Mutations in an antibody Fv designed against a nucleoid-associated protein

The target is a nucleoid-associated protein from Actinomycetes: MAHENEMQDFMRQAQEITAQMRAASEQMARHEVVGTAADGAVRVAMTPTGDVSSVRIESRAVDLDDLPRLERHVAQAVQNALDNVRGVAEQLMRPLTDGLSRLGEE

The starting Fv, numbered sequentially along each chain, is: VH: EVQLVQSGAEVKKPGSSVKVSCKASGGTFDDYTISWVRQAPGQGLEWMGGIYPSFDSTNYAQKFQGRVTITADESTSTAYMELSSLRSEDTAVYYCARIDEDAGPDGFDSWGQGTLVTVSS VL: NFMLTQPHSVSESPGKTVTISCTRSSGNILLLIIYWYQQRPGSAPTTVIYRNIYRPSGVPDRFSGSIDSSSNSASLTISGLKTEDEADYYCQSYDDSLRVHVFGGGTKLTVL

The two are predicted to dock like this:
């Protein structure tokens, strides 16, 4: 009886975690994250799941005699977007990580 | 480490102009933005505008459009903010602040010490 | 064009934990990159959190940043409060459609 109640509680918590994972995944797929560089002249949009939605480069960011500078700005915009995704992922995963830790304790 | 050193405090009469300087030392003006942010006594921070010297590109908060002019001299690594038609409400500490593209394009990684501008009749 | 809203003041005892919120008025907080600044009386602001969650060199690890999409807000959390943490705190982001910087109204932290 006590063992059956513990198993039912464990399965319920596991089901709740699974539902939270599904909701977090759906919310991530709906959001667009933008990274920028060069005074906003370079913009990269992506979803938190890693799909690149768009890249926009204004003509003022392009100097054909200094393409390495443009390359650096594109890298900065991509990194800026990835840093924002990292924060989103950590926030969405925190309740799940806490839940898994509690299950492991038992 | 980049340091931003601003010009000294000023006392101005209403209707006049003030020009505050901000010199960057220990770094270059390459690939970063200088902004001007003010703080009236007992109040919060208010962004006024900024310049990206590499493009000679300026942008101003709508509240200050037409009264503020921001310039930069890359040869001296110095930015300037000029505010015209001064009013008593313009009494504030004026800060310059820098965006370093390596730290992120959306925020400020270095601040000047501030310049008190007092507008009194 | 959006606003960032902060509580006017918060207070807590030394050794405790405080959280300062920064709520986006319109649009999704996840589309912003949030910076946090500390300003002690008579001093210029200094950065304590950049790019939502990162600390500059020299900022104690008891300072942390987070984003909460359900409340559409960012938060600055300071654990193990010390009297030296008593200051004004501002969140800030960038509106890339208008190319302007937006500050929160500021929060006065009192350590009692």
């Amino acid at each position: 009886m006590a063992h059956e109640n513990e198993m039912q509680d464990f399965m319920r918590q596991a089901q709740e975690i699974t539902a939270q994972m599904r909701a977090a995944s759906e919310q991530m797929a709906r959001h667009e994250v933008v990274g920028t560089a060069a005074d906003g002249a370079v913009r990269v949009a992506m979803t938190p799941t890693g799909d690149v939605s768009s890249v926009r480069i204004e003509s003022r960011a392009v100097d054909l005699d200094d393409l390495p500078r443009l390359e650096r700005h594109v890298a900065q915009a991509v990194q800026n977007a990835l840093d924002n995704v990292r924060g989103v992922a950590e926030q969405l995963m925190r309740p799940l990580t806490d839940g898994l830790s509690r299950l492991g304790e038992e | 480490e980049v340091q931003l050193v601003q010009s000294g405090a000023e006392v101005k009469k209403p209707g006049s102009s003030v020009k505050v300087s901000c010199k960057a030392s220990g770094g270059t003006f390459d690939d970063y933005t200088i902004s001007w942010v003010r703080q009236a006594p007992g109040q919060g921070l208010e962004w006024m505008g900024g310049i990206y010297p590499s493009f000679d590109s300026t942008n101003y908060a709508q509240k200050f459009q037409g009264r503020v002019t921001i310039t930069a001299d890359e040869s001296t690594s110095t930015a300037y903010m000029e505010l015209s038609s001064l009013r008593s409400e313009d009494t504030a500490v004026y800060y310059c602040a820098r965006i370093d593209e390596d730290a992120g394009p959306d925020g400020f990684d270095s601040w000047g010490q501030g310049t008190l501008v007092t507008v009194s009749s | 064009n959006f606003m960032l809203t902060q509580p006017h003041s918060v207070s807590e005892s030394p050794g405790k934990t405080v959280t300062i919120s920064c709520t986006r008025s319109s649009g999704n907080i996840l589309l912003l990159i949030i910076y946090w600044y500390q300003q002690r009386p008579g001093s210029a602001p200094t950065t304590v959190i950049y790019r939502n969650i990162y600390r500059p060199s020299g900022v104690p690890d008891r300072f942390s940043g987070s984003i909460d999409s359900s409340s559409n807000s960012a938060s600055l959390t300071i654990s193990g409060l010390k009297t030296e943490d008593e200051a004004d705190y501002y969140c800030q982001s960038y509106d890339d459609s208008l190319r302007v910087h937006v500050f929160g109204g500021g929060t006065k932290l009192t350590v009692l």

All structures described here, and all gains, losses and neutral effects, are computed estimates rather than measurements.

The first mutant is heavy-chain D31→Y + S57→W, in CDR-H1 and CDR-H2. The starting design has no reliable pose, so the original contacts are unknown. Introducing these mutations lowers predicted affinity. The mutant cannot be placed confidently either, leaving the loss unexplained, and the starting design remains the current lead.

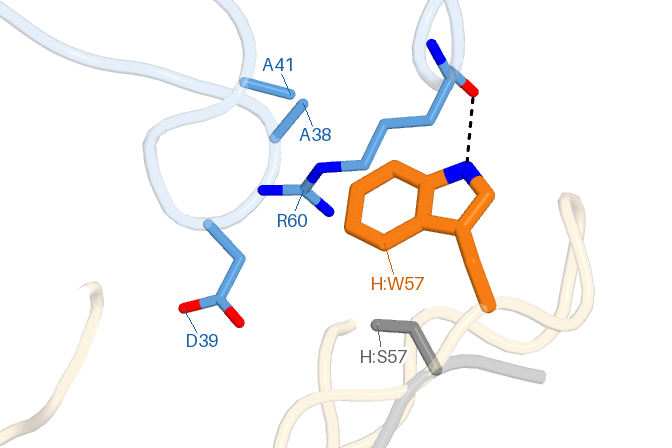
Heavy-chain S57→W is shown with the old side chain in gray, the new one in orange, and target A38, D39, A41 and R60 in blue. Throughout, dashed lines are the polar contacts of just the one model drawn; the description keeps to bonds found in a majority of the models.

Heavy-chain E101→H + light-chain D96→Q removes an acid from each CDR3, again with no known contacts. With this pair, affinity is expected to stay about the same. No dependable pose emerges to interpret, and neither mutation is kept.

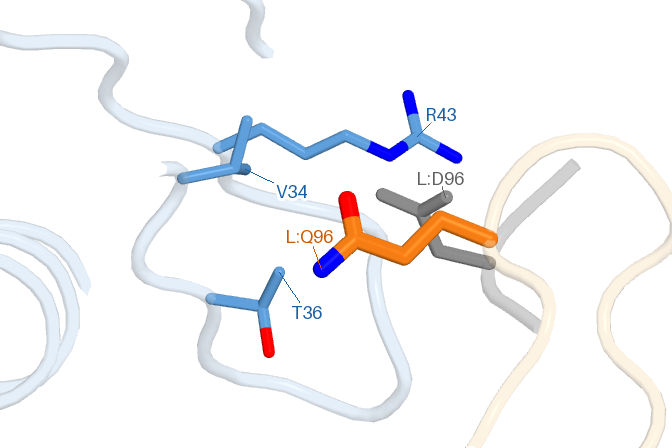
Light-chain D96→Q is shown with target V34, T36 and R43.

Heavy-chain S54→W + light-chain I53→F puts an aromatic ring in each CDR2, where the earlier contacts are likewise undefined. The prediction makes this a winner for binding by a wide margin. A defined pose appears, with heavy-chain W54 against target A61, R69 and H73, and light-chain F53 over target G87. The rings probably anchor both domains, since tryptophan can lie against arginine and histidine, and glycine leaves room on a helix surface. Their separate contributions are unknown, and both enter the current lead.

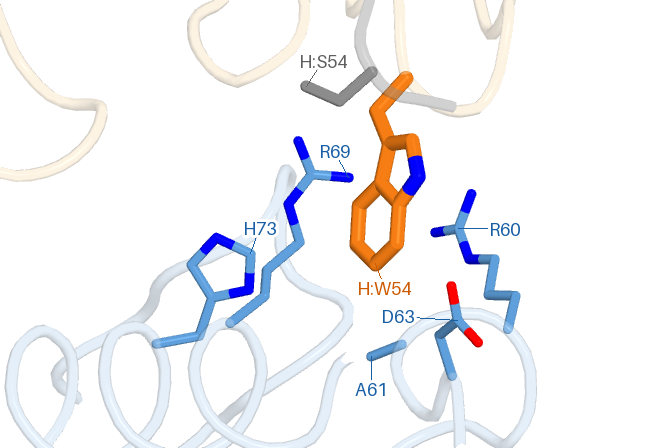
Heavy-chain S54→W is shown with target R60, A61, D63, R69 and H73.

Light-chain L30→F + L31→F enlarges two CDR-L1 leucines that contact target H31, the first also reaching Q91. Introducing the pair raises predicted affinity. Light-chain F30 rests on target V88, Q91 and L92, while F31 stays against target H31. Hydrogen bonds form to target N80, E90 and the D83 backbone, although other contacts, including a salt bridge to D83, disappear. The larger rings plausibly cover this partly nonpolar patch better, and the mutant becomes the current lead.

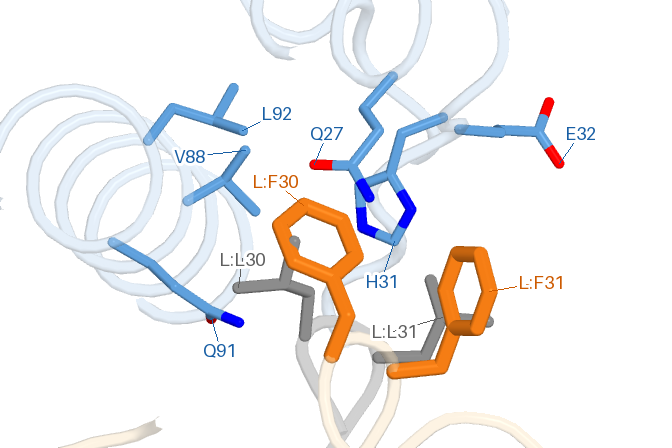
Light-chain L30→F + L31→F is shown with target Q27, H31, E32, V88, Q91 and L92.

Heavy-chain W54→S + E101→R removes the ring lying on target A61, R69 and H73 and replaces a glutamate hydrogen-bonded to target Q76. Affinity is expected to fall sharply. The pose becomes uncertain, perhaps through lost packing, added positive charge near an arginine-bearing helix, or both. The current lead stands.

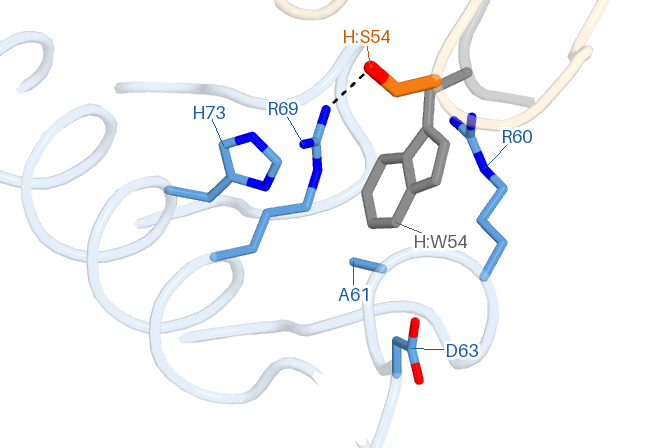
Heavy-chain W54→S is shown with target R60, A61, D63, R69 and H73.

Light-chain F30→Q + Y54→D replaces the ring on target V88, Q91 and L92 and a CDR-L2 tyrosine hydrogen-bonded to target E90. This is a predicted loser for binding and is dropped. Both new residues only graze the target, and light-chain F53 loses contact with target E90. Glutamine probably suits the nonpolar patch poorly, while aspartate is short and may be repelled by E90.

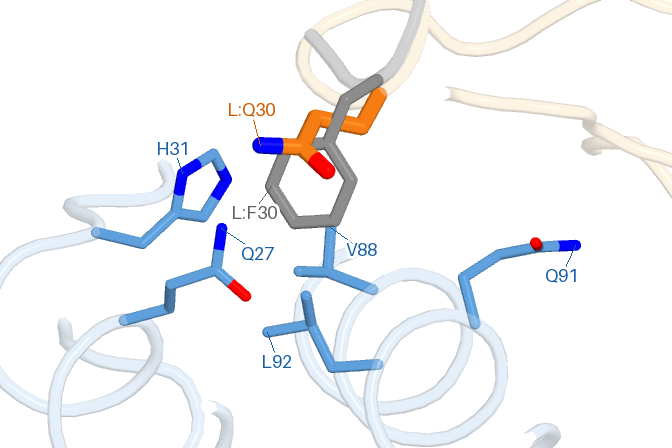
Light-chain F30→Q is shown with target Q27, H31, V88, Q91 and L92.

Heavy-chain D30→Q + G104→L alters a CDR-H1 aspartate salt-bridged to target R69 and a CDR-H3 glycine that brushes target N80. Introducing them greatly lowers predicted affinity, and neither is retained. No reliable pose remains. Glutamine cannot supply the charge pairing, and leucine may crowd the loop, but the two effects cannot be separated.

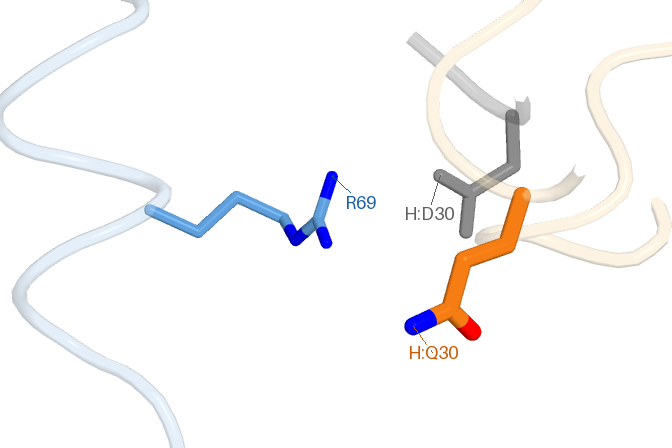
Heavy-chain D30→Q is shown with target R69.

Heavy-chain W54→S + heavy-chain A103→L + light-chain F53→I reverts both added CDR2 rings and enlarges a CDR-H3 alanine whose backbone bonds to target N80. In the current lead, the tryptophan covers target A61, R69 and H73, and the phenylalanine lies along E90, Q91 and R94. Affinity is expected to drop steeply. The binder can no longer be placed with confidence, consistent with the rings acting as anchors, although the leucine may contribute. The mutant is discarded.

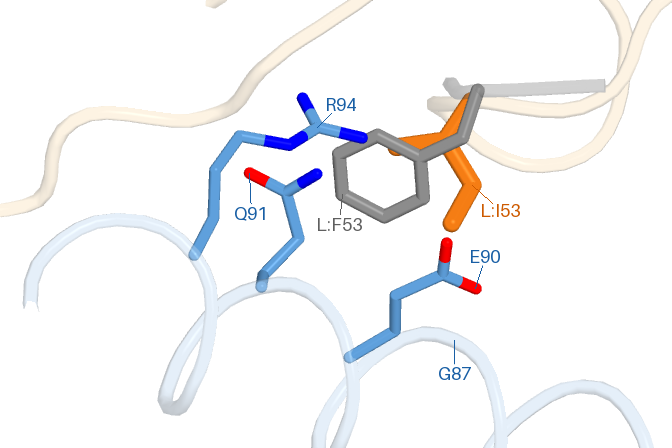
Light-chain F53→I is shown with target G87, E90, Q91 and R94.

Heavy-chain D31→T + light-chain F53→M replaces the same phenylalanine and an aspartate that pairs with target R69 and R72 and hydrogen-bonds to H73. The prediction marks this as a heavy loss for binding, and it is set aside. The pose is unresolved. Threonine cannot form the salt bridges, and flexible methionine may be a poor substitute for a flat ring.

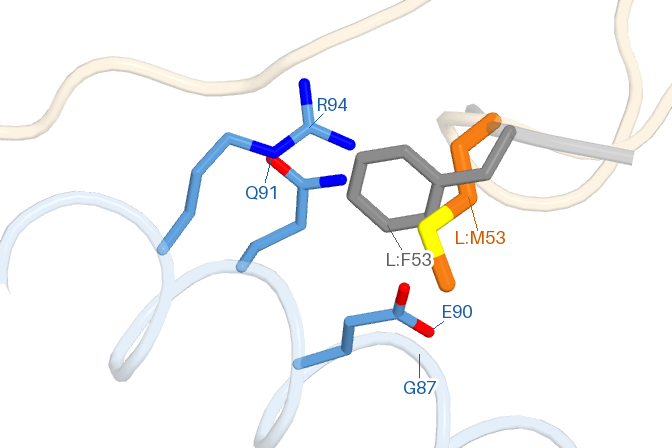
Light-chain F53→M is shown with target G87, E90, Q91 and R94.

Heavy-chain Y52→H + light-chain R99→A changes a CDR-H2 tyrosine resting on target A38 and D39 and a CDR-L3 arginine bonded to the D39 backbone. Introducing the pair lowers computed affinity substantially, so the current lead is unchanged. The histidine touches only D39, and the alanine makes no lasting contact, suggesting that both chains loosen their hold on this target loop.

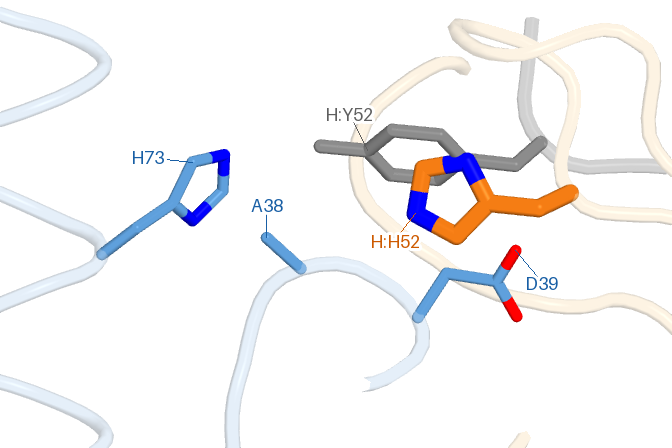
Heavy-chain Y52→H is shown with target A38, D39 and H73.

Heavy-chain G104→N + light-chain R51→Q changes the glycine near target N80 and a CDR-L2 arginine hydrogen-bonded to target N84 and the D83 backbone. Affinity is expected to hold roughly steady. The pose shifts, with the glutamine bonding to N80 and the asparagine finding no stable partner. New heavy-chain contacts with target D66 and A38 may offset those lost at A61 and D39. The mutations are not carried forward.

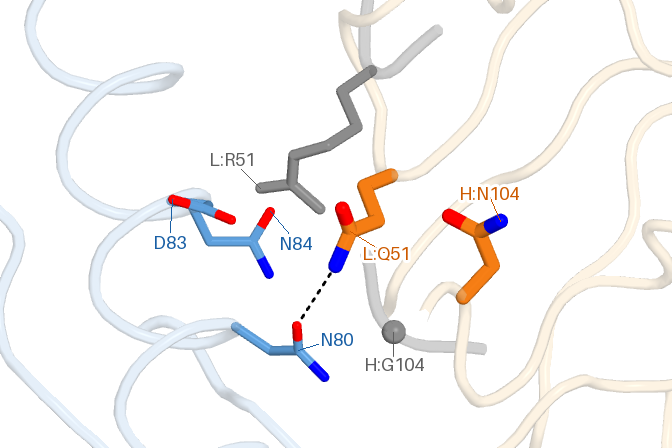
Light-chain R51→Q + heavy-chain G104→N is shown with target N80, D83 and N84.

Heavy-chain W54→S + light-chain F30→L removes one ring from target A61, R69 and H73 and another from V88, Q91 and L92. This is a predicted loser by a large margin and is rejected. The serine hydrogen-bonds to target R69, but heavy-chain D30 loses its salt bridge there, and the leucine no longer reaches target V88. A hydrogen bond apparently cannot make up for reduced packing at both sites.

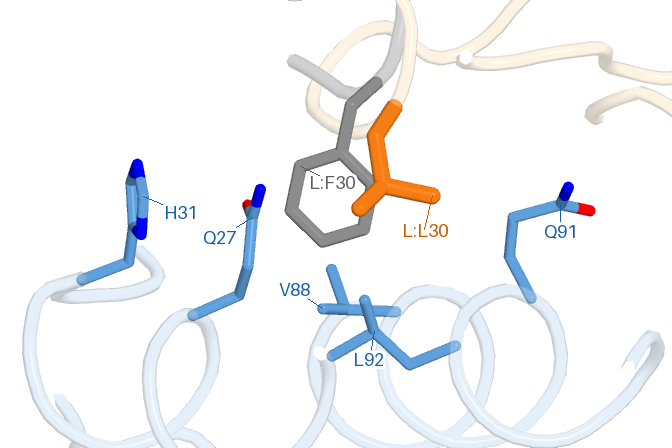
Light-chain F30→L is shown with target Q27, H31, V88, Q91 and L92.

Heavy-chain S57→N + light-chain F30→Y + light-chain I33→T alters a serine bonded to target D39, that same CDR-L1 ring, and an isoleucine skimming target N84. Introducing all three strongly reduces predicted affinity, and none is kept. The asparagine preserves the bond, but the tyrosine contacts only target Q91 and the threonine has no steady partner. The tyrosine hydroxyl may be unfavorable beside target V88 and L92, though its effect is not isolated.

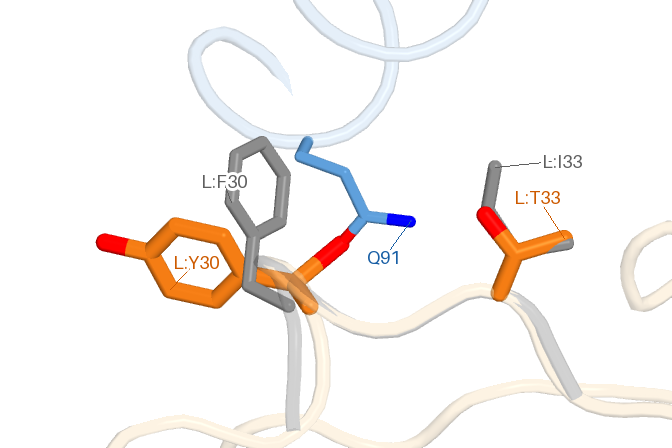
Light-chain F30→Y + I33→T is shown with target Q91, the old binder being superposed on the new pose.

Heavy-chain I99→V + light-chain N28→D + light-chain R99→K changes two residues without stable target contacts, in CDR-H3 and CDR-L1, and the arginine that bonds to the target D39 backbone near R43. With these mutations, affinity is expected to increase. The lysine keeps the backbone bond and adds a salt bridge to D39, although it now lies near another positive charge, target R60. That bridge is a plausible cause, but the other mutations could act indirectly. All three pass into the current lead.

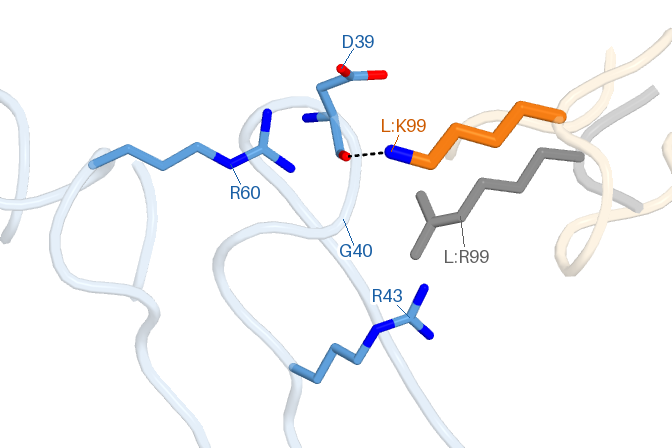
Light-chain R99→K is shown with target D39, G40, R43 and R60.

Heavy-chain F55→E + light-chain K99→R replaces a CDR-H2 ring nestled among target A38, D39, A41, R60 and A61 and reverts the lysine paired with D39. The prediction is a major loss for binding, and the current lead is retained. No trustworthy pose is found. Because arginine was compatible with a defined pose earlier, the glutamate is the likelier cause, removing nonpolar packing and placing an acid beside target D39.

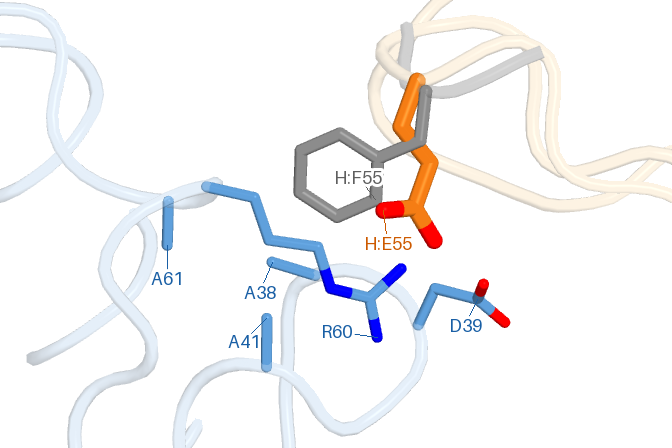
Heavy-chain F55→E is shown with target A38, D39, A41, R60 and A61, the mutant being superposed on the earlier design's pose.

Heavy-chain W54→R + light-chain F30→N + light-chain D96→A replaces the tryptophan on target A61, R69 and H73, the phenylalanine now on H31, Q91 and L92, and an aspartate salt-bridged to R43. Introducing them lowers predicted affinity, and they are not adopted. The arginine bonds to target H73 but lies against the like-charged R69, the asparagine makes only glancing contact, and the salt bridge is gone. Repulsion and lost contacts probably both contribute.

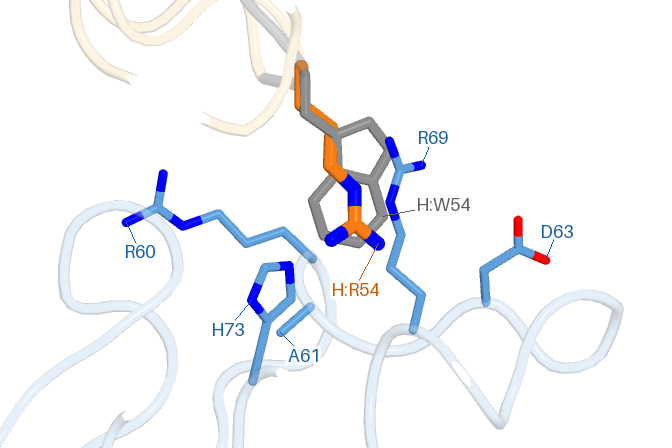
Heavy-chain W54→R is shown with target R60, A61, D63, R69 and H73.

The best design overall carries heavy-chain S54→W + I99→V and light-chain N28→D + L30→F + L31→F + I53→F + R99→K. It is predicted to bind far better than the starting Fv, with moderate confidence in the modelled interface.

Its sequence is: VH: EVQLVQSGAEVKKPGSSVKVSCKASGGTFDDYTISWVRQAPGQGLEWMGGIYPWFDSTNYAQKFQGRVTITADESTSTAYMELSSLRSEDTAVYYCARVDEDAGPDGFDSWGQGTLVTVSS VL: NFMLTQPHSVSESPGKTVTISCTRSSGDIFFLIIYWYQQRPGSAPTTVIYRNFYRPSGVPDRFSGSIDSSSNSASLTISGLKTEDEADYYCQSYDDSLKVHVFGGGTKLTVL

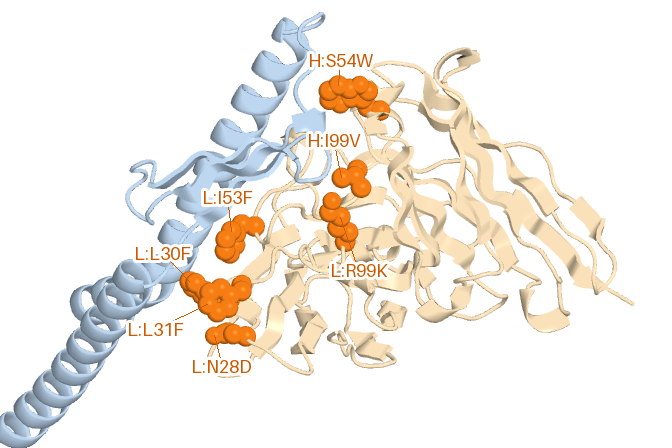
The final complex is shown with the target in pale blue, the binder in pale orange, and side chains that differ from the start as orange spheres.

Against this target, the predictions favor aromatic packing from both chains. Heavy-chain W54 covers target A61, R69 and H73, while heavy-chain Y52 and F55 hold the loop around target A38 and D39. Light-chain F53 lies along target E90, Q91 and R94, and light-chain F30 and F31 together cover target H31, Q91 and L92. Around these rings, the predictions favor complementary charge: acids at heavy-chain 30 and 31 for target R69 and R72, an acid at light-chain 96 for target R43, and lysine at light-chain 99 for target D39. Hydroxyl-bearing heavy-chain S57 and light-chain Y54 add hydrogen bonds to target D39 and E90, respectively.

The predictions disfavor exchanging the rings for smaller, polar or charged side chains, including even tyrosine at light-chain 30, and neutralizing the CDR-H1 acids. Because every mutant combines several mutations, these preferences at individual positions remain inferences.